Client: My target is Cro, the regulatory protein of phage lambda: MEQRITLKDYAMRFGQTKTAKDLGVYQSAINKAIHAGRKIFLTINADGSVYAEEVKPFPSNKKTTA

My starting design is a 91-residue minibinder: SEEEELNWFRSLFRKIYKAAKSPEQAVRTFLNFYDDLSENSKAKLTDAFIDYAAGDMSKKEVINAIKKEAKSSRLRRILIAAFLEFVELRQ

Structure prediction before any mutation:
């Protein structure tokens, strides 16, 4: 029904320019996200549409104070 | 690895095929992922897959069509893998 893949692996298979087009962002945003190691996953629907989700820790940053 | 990548594309094609309204629609959906195929090349390759299914084109002829239309060796391997998956699904 659907297929999941990391942003990095999707960009490796289809190229950063195509990836940016599919997600509606600039290619620089794709490159930056990959280099930052963000945990972004794409879901590919059987009709060929794609969307992305990012996994972030909760809370969204490290504990820093009491 | 290259083998893991090719298997991933075969799995993608299989999922598209099983959900599509027709084998032709499945092929069109899969080929639409590739911006480095012209619209003319997508049409020719779609026709080749369907001609195979109709018995009007051999496997060798479809593979030759893929080699003619796909400009990179990587894209050729991906499209051949997808065609071999199409052949399996038709059996």

How does it sit?

Consultant: Every structure and outcome here is computed, not measured. The binder's first helix does much of the work. Trp8 lies against target Gln3, Ile5, Arg13, Phe14 and Ile44, while Glu5 and Phe9 also meet target Arg13. Further along, Leu12, Lys15 and Ile16 cover target Glu2, Gln3, Ile44 and Ala46.

On the second helix, Thr29 rests on target Asp47, and Phe33 on target Phe14, Ile44 and Gly48. In the following loop, Tyr34 touches target Phe14 and Asp35 forms a salt bridge with target Lys21. Arg74, on the fifth helix, hydrogen-bonds to the backbone of target Arg13.

Client: True or false: with Glu5Gln, the binder no longer binds as well.

Consultant: True, it is predicted to bind less well. Glu5 lies against target Arg13, whereas glutamine only grazes that residue and Met12. The salt bridge from binder Asp35 also goes. Losing a negative charge beside an arginine may be the cost. The starting design remains the current lead.

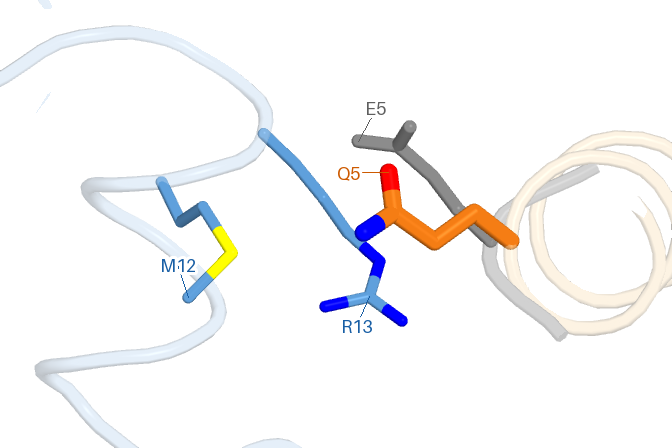
Glu5Gln beside target Met12 and Arg13, with the old side chain gray, the new one orange and target residues blue. The close-ups each come from a single predicted structure, whose polar contacts are dashed; only those that persist from model to model count as bonds in the text.

Client: What does Ser11Glu do to the interaction?

Consultant: Nothing notable; the predicted interaction holds. On the first helix, glutamate settles against target Gln3, which serine only brushes, but binder Lys15 loses its contact with that same residue. The changes may cancel, and the swap is not kept.

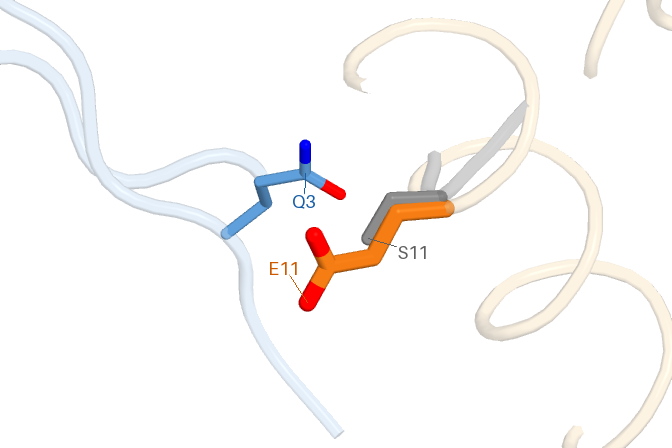
Ser11Glu beside target Gln3.

Client: How would you classify Lys15Thr: affinity-enhancing, affinity-reducing or neutral?

Consultant: Affinity-enhancing, by prediction. Threonine gives up lysine's hydrogen bond to the backbone of target Glu2, but touches Met1 as well as Glu2 and Gln3. Binder Ser11 gains hydrogen bonding to target Gln3, while Trp8 and Leu12 give up some contact there. A shorter side chain may fit the start of the target chain better. This becomes the current lead.

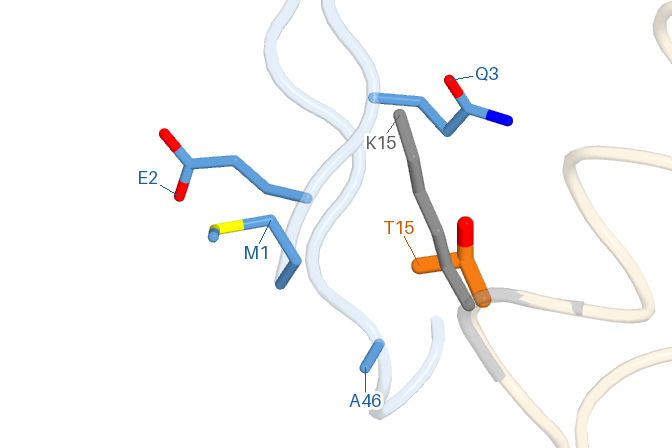
Lys15Thr with target Met1, Glu2, Gln3 and Ala46.

Client: Do Trp8Phe and Phe33Leu together weaken the interaction?

Consultant: Yes, the predicted interaction is far weaker, and the binder has no reliable placement. Both original rings cover target Phe14 and Ile44. Shrinking them may leave that hydrophobic patch poorly filled, though this step cannot divide the blame.

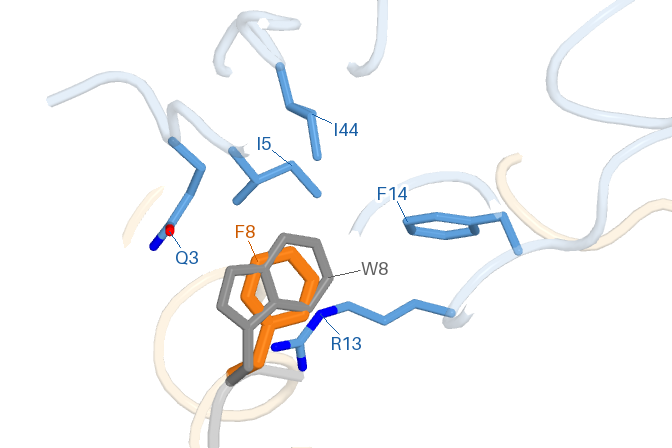
Trp8Phe with target Gln3, Ile5, Arg13, Phe14 and Ile44.

Client: How does Phe33Tyr alone compare with the current lead?

Consultant: It is expected to underperform by a wide margin. Phenylalanine fits against target Phe14, Ile44 and Gly48; with tyrosine, no trustworthy pose emerges. Perhaps the hydroxyl on that rigid ring finds no room or partner, but there are no dependable contacts to confirm it.

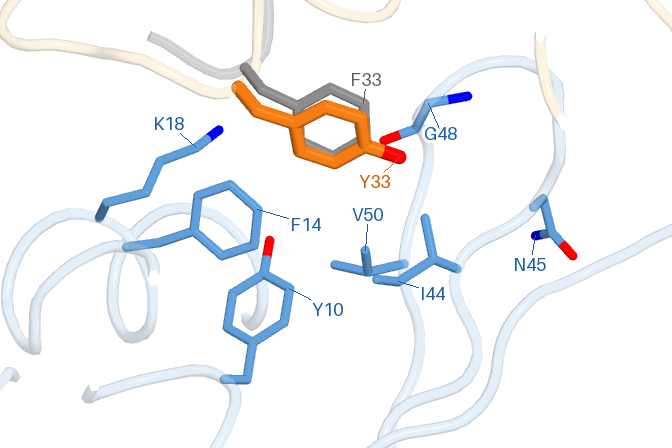
Phe33Tyr amid target residues including Tyr10, Phe14, Ile44 and Gly48.

Client: In which direction does Thr29Asn push binding?

Consultant: Sharply downward, in the prediction. Threonine rests on Asp47 in a target loop, while asparagine finds no lasting partner. Binder Thr15 also slips off target Glu2 and Gln3, and binder Asp35 loses its salt bridge. Threonine's compact, branched shape may help seat the whole binder.

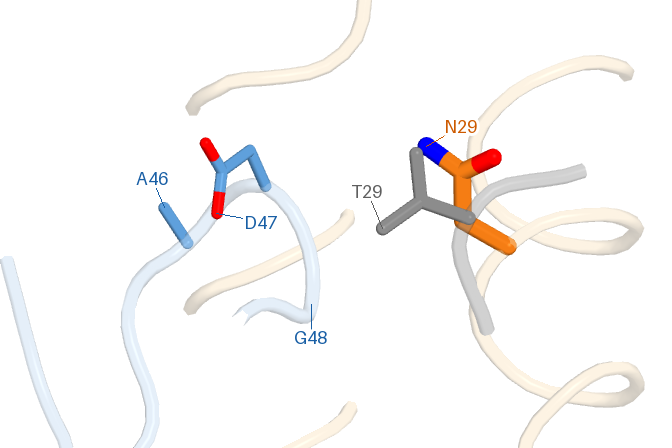
Thr29Asn beside target Ala46, Asp47 and Gly48.

Client: True or false: with Trp8Gln and Phe33Trp, binding falls short of the current lead.

Consultant: True, predicted binding is far poorer, and where the binder sits becomes uncertain. One swap takes a large ring away from target Phe14 and Ile44, and the other enlarges the second ring facing them. Either or both could be responsible.

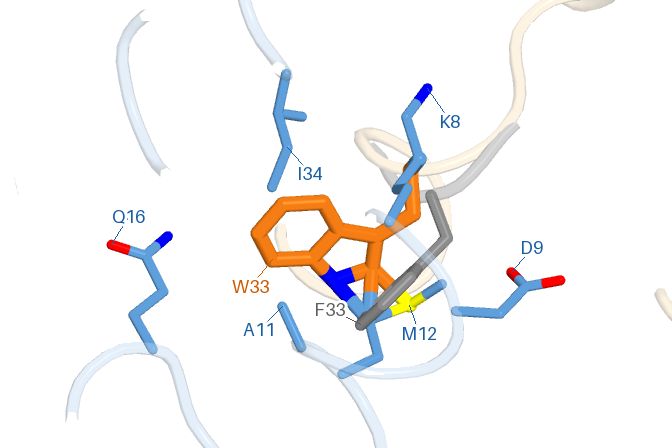
Phe33Trp, with the old binder laid onto the new pose, near target Lys8, Asp9, Ala11, Met12, Gln16 and Ile34.

Client: Tell me what Ala19Glu with Asn32Glu does to the interaction.

Consultant: Little; the modelled interaction holds. Ala19 only skims target Ala46, whereas glutamate lies against it and target Met1, hydrogen-bonding to the latter's backbone. Position 32 hardly reaches target Lys18 either way. The added contacts bring no clear benefit, so neither swap is kept.

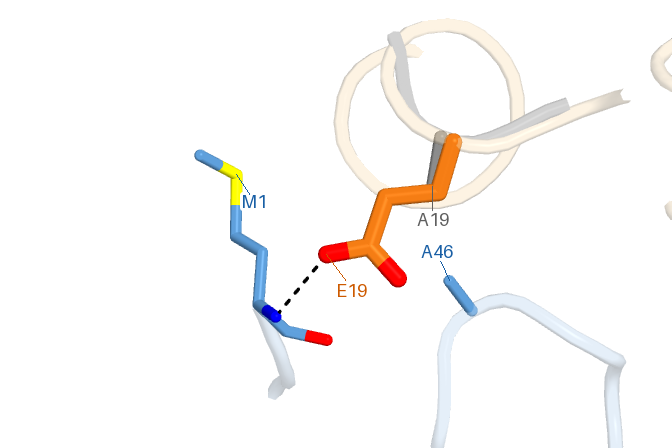
Ala19Glu with target Met1 and Ala46.

Client: Does Phe9Arg weaken the interaction?

Consultant: Yes, it is predicted to. Phe9 covers target Arg13 and Phe14. Arginine stays against Arg13 and bonds to its backbone, but loses Phe14, and binder Glu5 and Thr15 shed contacts too. A hydrogen bond seems a poor trade for aromatic packing, especially when it brings like charges together.

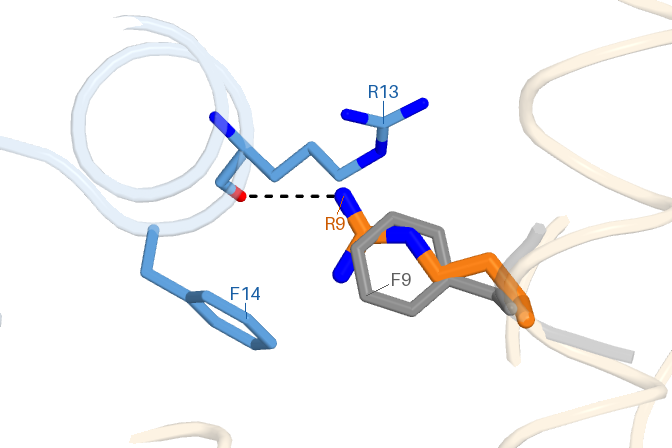
Phe9Arg beside target Arg13 and Phe14.

Client: Evaluate Arg74Phe against the current lead.

Consultant: It probably underperforms, going by the prediction. In the current lead, Arg74 leans on target Arg13 and hydrogen-bonds to the backbone there and at Met12. A phenyl ring cannot donate those bonds, and it keeps no stable contact with the target, which likely explains the loss.

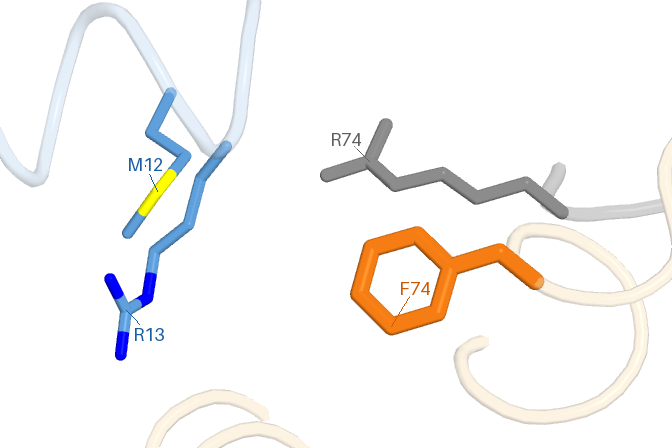
Arg74Phe near target Met12 and Arg13.

Client: Which way do Glu5Gln and Trp8Gln together push binding?

Consultant: Far downward, as computed, leaving no dependable pose. Glu5Gln was already unfavorable in the starting design. Removing tryptophan's broad contact with target Ile5, Arg13, Phe14 and Ile44 plausibly adds to that, though this step does not isolate it.

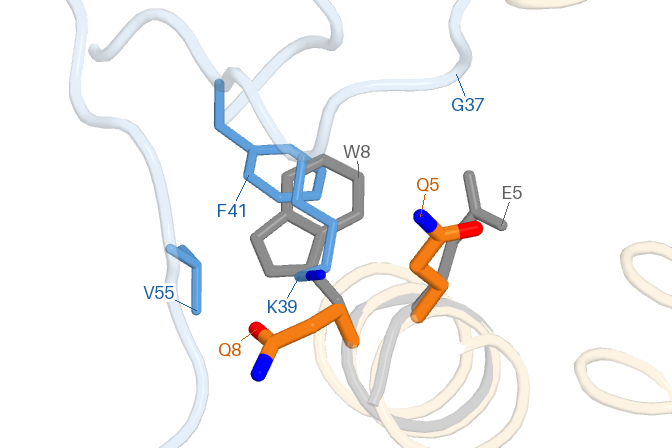
Trp8Gln and Glu5Gln, with the old binder laid onto the new pose, near target Gly37, Lys39, Phe41 and Val55.

Client: True or false: Phe33Trp with Arg74Gln binds less well than the current lead.

Consultant: True, it is predicted to bind much less well, and the complex cannot be placed with confidence. Tryptophan may crowd the site by target Phe14, Ile44 and Gly48, while glutamine may fall short of the backbone that Arg74 reaches. Their effects cannot be separated here.

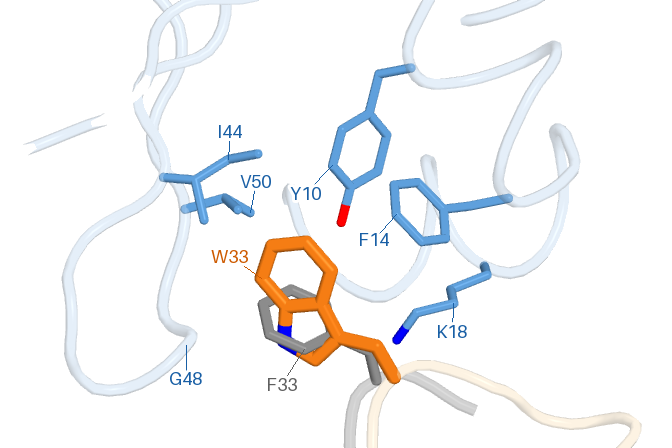
Phe33Trp with target Tyr10, Phe14, Lys18, Ile44, Gly48 and Val50.

Client: What does Glu5Tyr do to the interaction?

Consultant: It tightens the predicted interaction. Like glutamate, tyrosine lies against target Arg13. Elsewhere, binder Asp35 gains contact with target Lys18 and Thr15 loses some packing. An aromatic face can stack on arginine's flat, charged end, which could explain why tyrosine helps where glutamine, with neither ring nor charge, hurts. This is now the current lead, with Thr15 carried along.

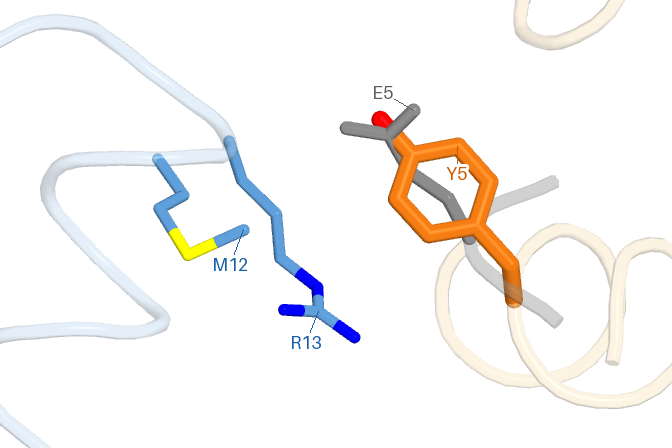
Glu5Tyr beside target Met12 and Arg13.

Client: Classify the variant with Ala19Gly and Tyr34Phe.

Consultant: Affinity-enhancing, as modelled. Position 19 still just grazes target Ala46, and position 34 still rests on target Phe14, so the local contacts don't explain the gain. Elsewhere, binder Trp8, Leu12 and Thr15 pick up packing against target Gln3, Ile44 and Glu2 respectively, suggesting that the first helix resettles. Neither swap can be credited alone, and both enter the current lead.

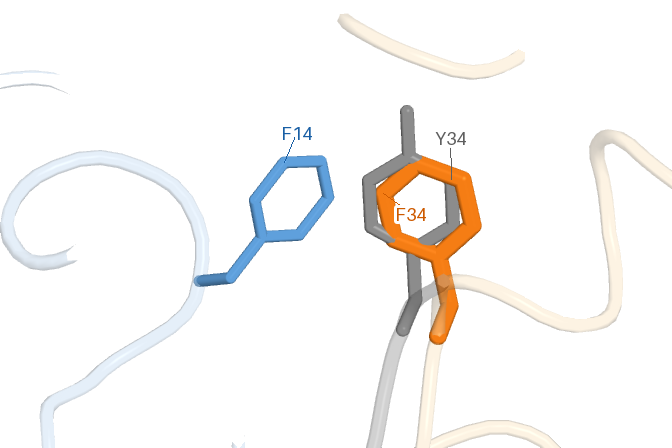
Tyr34Phe beside target Phe14.

Client: Does Trp8Phe on its own weaken the interaction?

Consultant: Yes, the predicted loss is large. Phenylalanine still touches target Ile5, Arg13, Phe14 and Ile44, but loses tryptophan's packing and backbone hydrogen bond with target Gln3. An aromatic ring alone appears insufficient: tryptophan's greater size and its ring NH probably both matter.

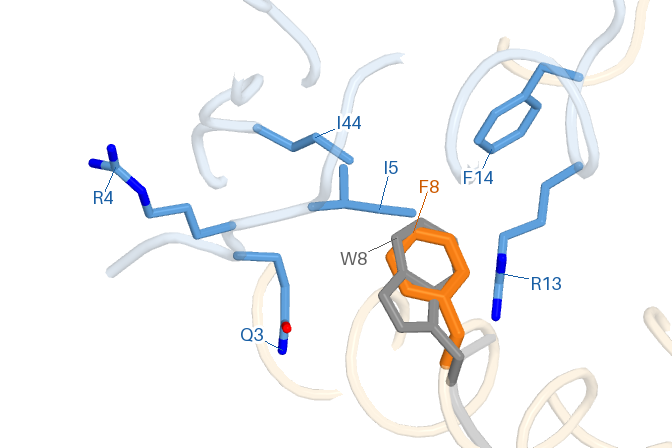
Trp8Phe with target Gln3, Arg4, Ile5, Arg13, Phe14 and Ile44.

Client: How do Tyr5Asp and Phe33Lys together compare with the current lead?

Consultant: The pair probably matches it in predicted binding. Asp5 replaces ring packing with a salt bridge to target Arg13. Lys33 loses contact with target Lys18 and Ile44 but keeps Phe14, forms a salt bridge with target Asp22, and hydrogen-bonds to target Tyr10 and the Gly48 backbone. Its flexible chain seems to reach polar partners around the hydrophobic patch. One swap could be offsetting the other, and neither is kept.

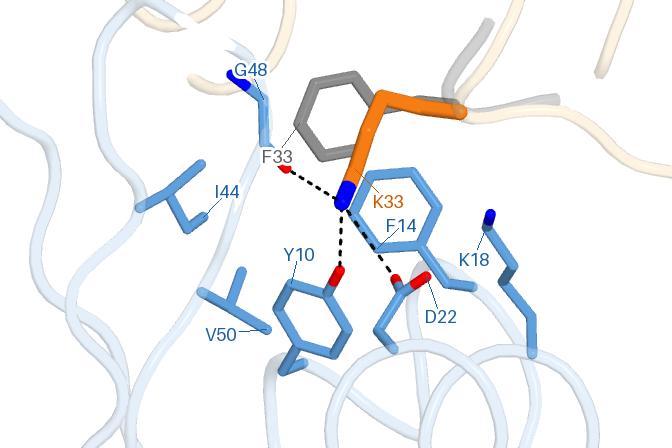
Phe33Lys amid target residues including Tyr10, Phe14, Asp22 and Gly48.

Client: In which direction does Trp8Phe with Phe33Gln push binding?

Consultant: Steeply downward in the prediction, with no credible pose to inspect. Both swaps alter rings that cover target Phe14 and Ile44. Since Trp8Phe is very costly alone, this step says little about glutamine at position 33.

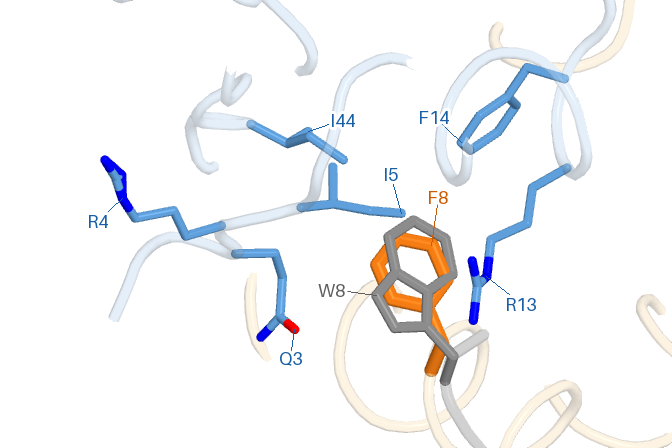
Trp8Phe near target Gln3, Arg4, Ile5, Arg13, Phe14 and Ile44.

Client: True or false: with Thr15Arg, the binder no longer binds as well as the current lead.

Consultant: True, it is expected to bind far less well. Threonine touches target Met1 and Glu2 and hydrogen-bonds to Gln3. Arginine instead lies along Gln3 and reaches the backbone of target Ile44, while binder Trp8 and Ser11 lose their bonds to Gln3. As with the original lysine, a long, positive side chain seems less suited to this spot.

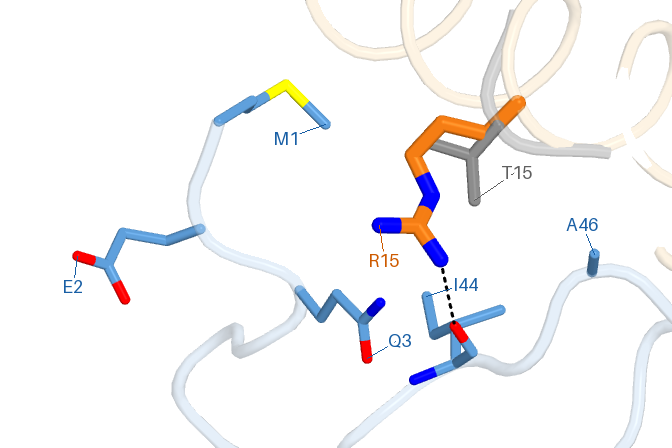
Thr15Arg with target Met1, Glu2, Gln3, Ile44 and Ala46.

Client: Which design comes out best overall?

Consultant: The one carrying Glu5Tyr, Lys15Thr, Ala19Gly and Tyr34Phe. It is predicted to be far better than the start, and its interface is modelled with confidence.

Its sequence is: SEEEYLNWFRSLFRTIYKGAKSPEQAVRTFLNFFDDLSENSKAKLTDAFIDYAAGDMSKKEVINAIKKEAKSSRLRRILIAAFLEFVELRQ

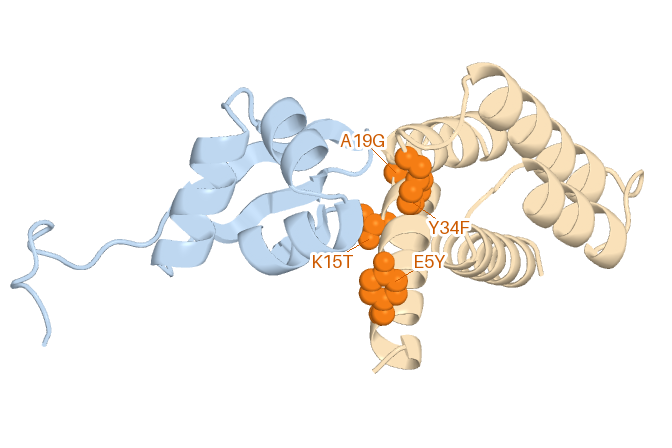
The whole final complex, with the target pale blue, the binder pale orange and side chains that differ from the start as orange spheres.

Client: So what does this target want from a binder?

Consultant: The predictions favor aromatic cover for the hydrophobic patch around target Phe14 and Ile44. That means tryptophan at binder position 8, where it also bonds to target Gln3, and phenylalanine at 9 and 33. Lysine at 33 is a possible alternative, seen only alongside Asp5. Phe34 and Gly19 are likewise supported only as a pair.

Around that core, they favor tyrosine at 5 against target Arg13, and arginine at 74 to bond with that residue's backbone. Compact threonines suit position 15, by the target's first residues, and position 29, by target Asp47.

They argue against shrinking Trp8, and against tyrosine at 33, arginine at 9 or 15, asparagine at 29, glutamine at 5 and phenylalanine at 74. Extra glutamates at the edges bring no predicted gain, so weigh any new contact against those it displaces.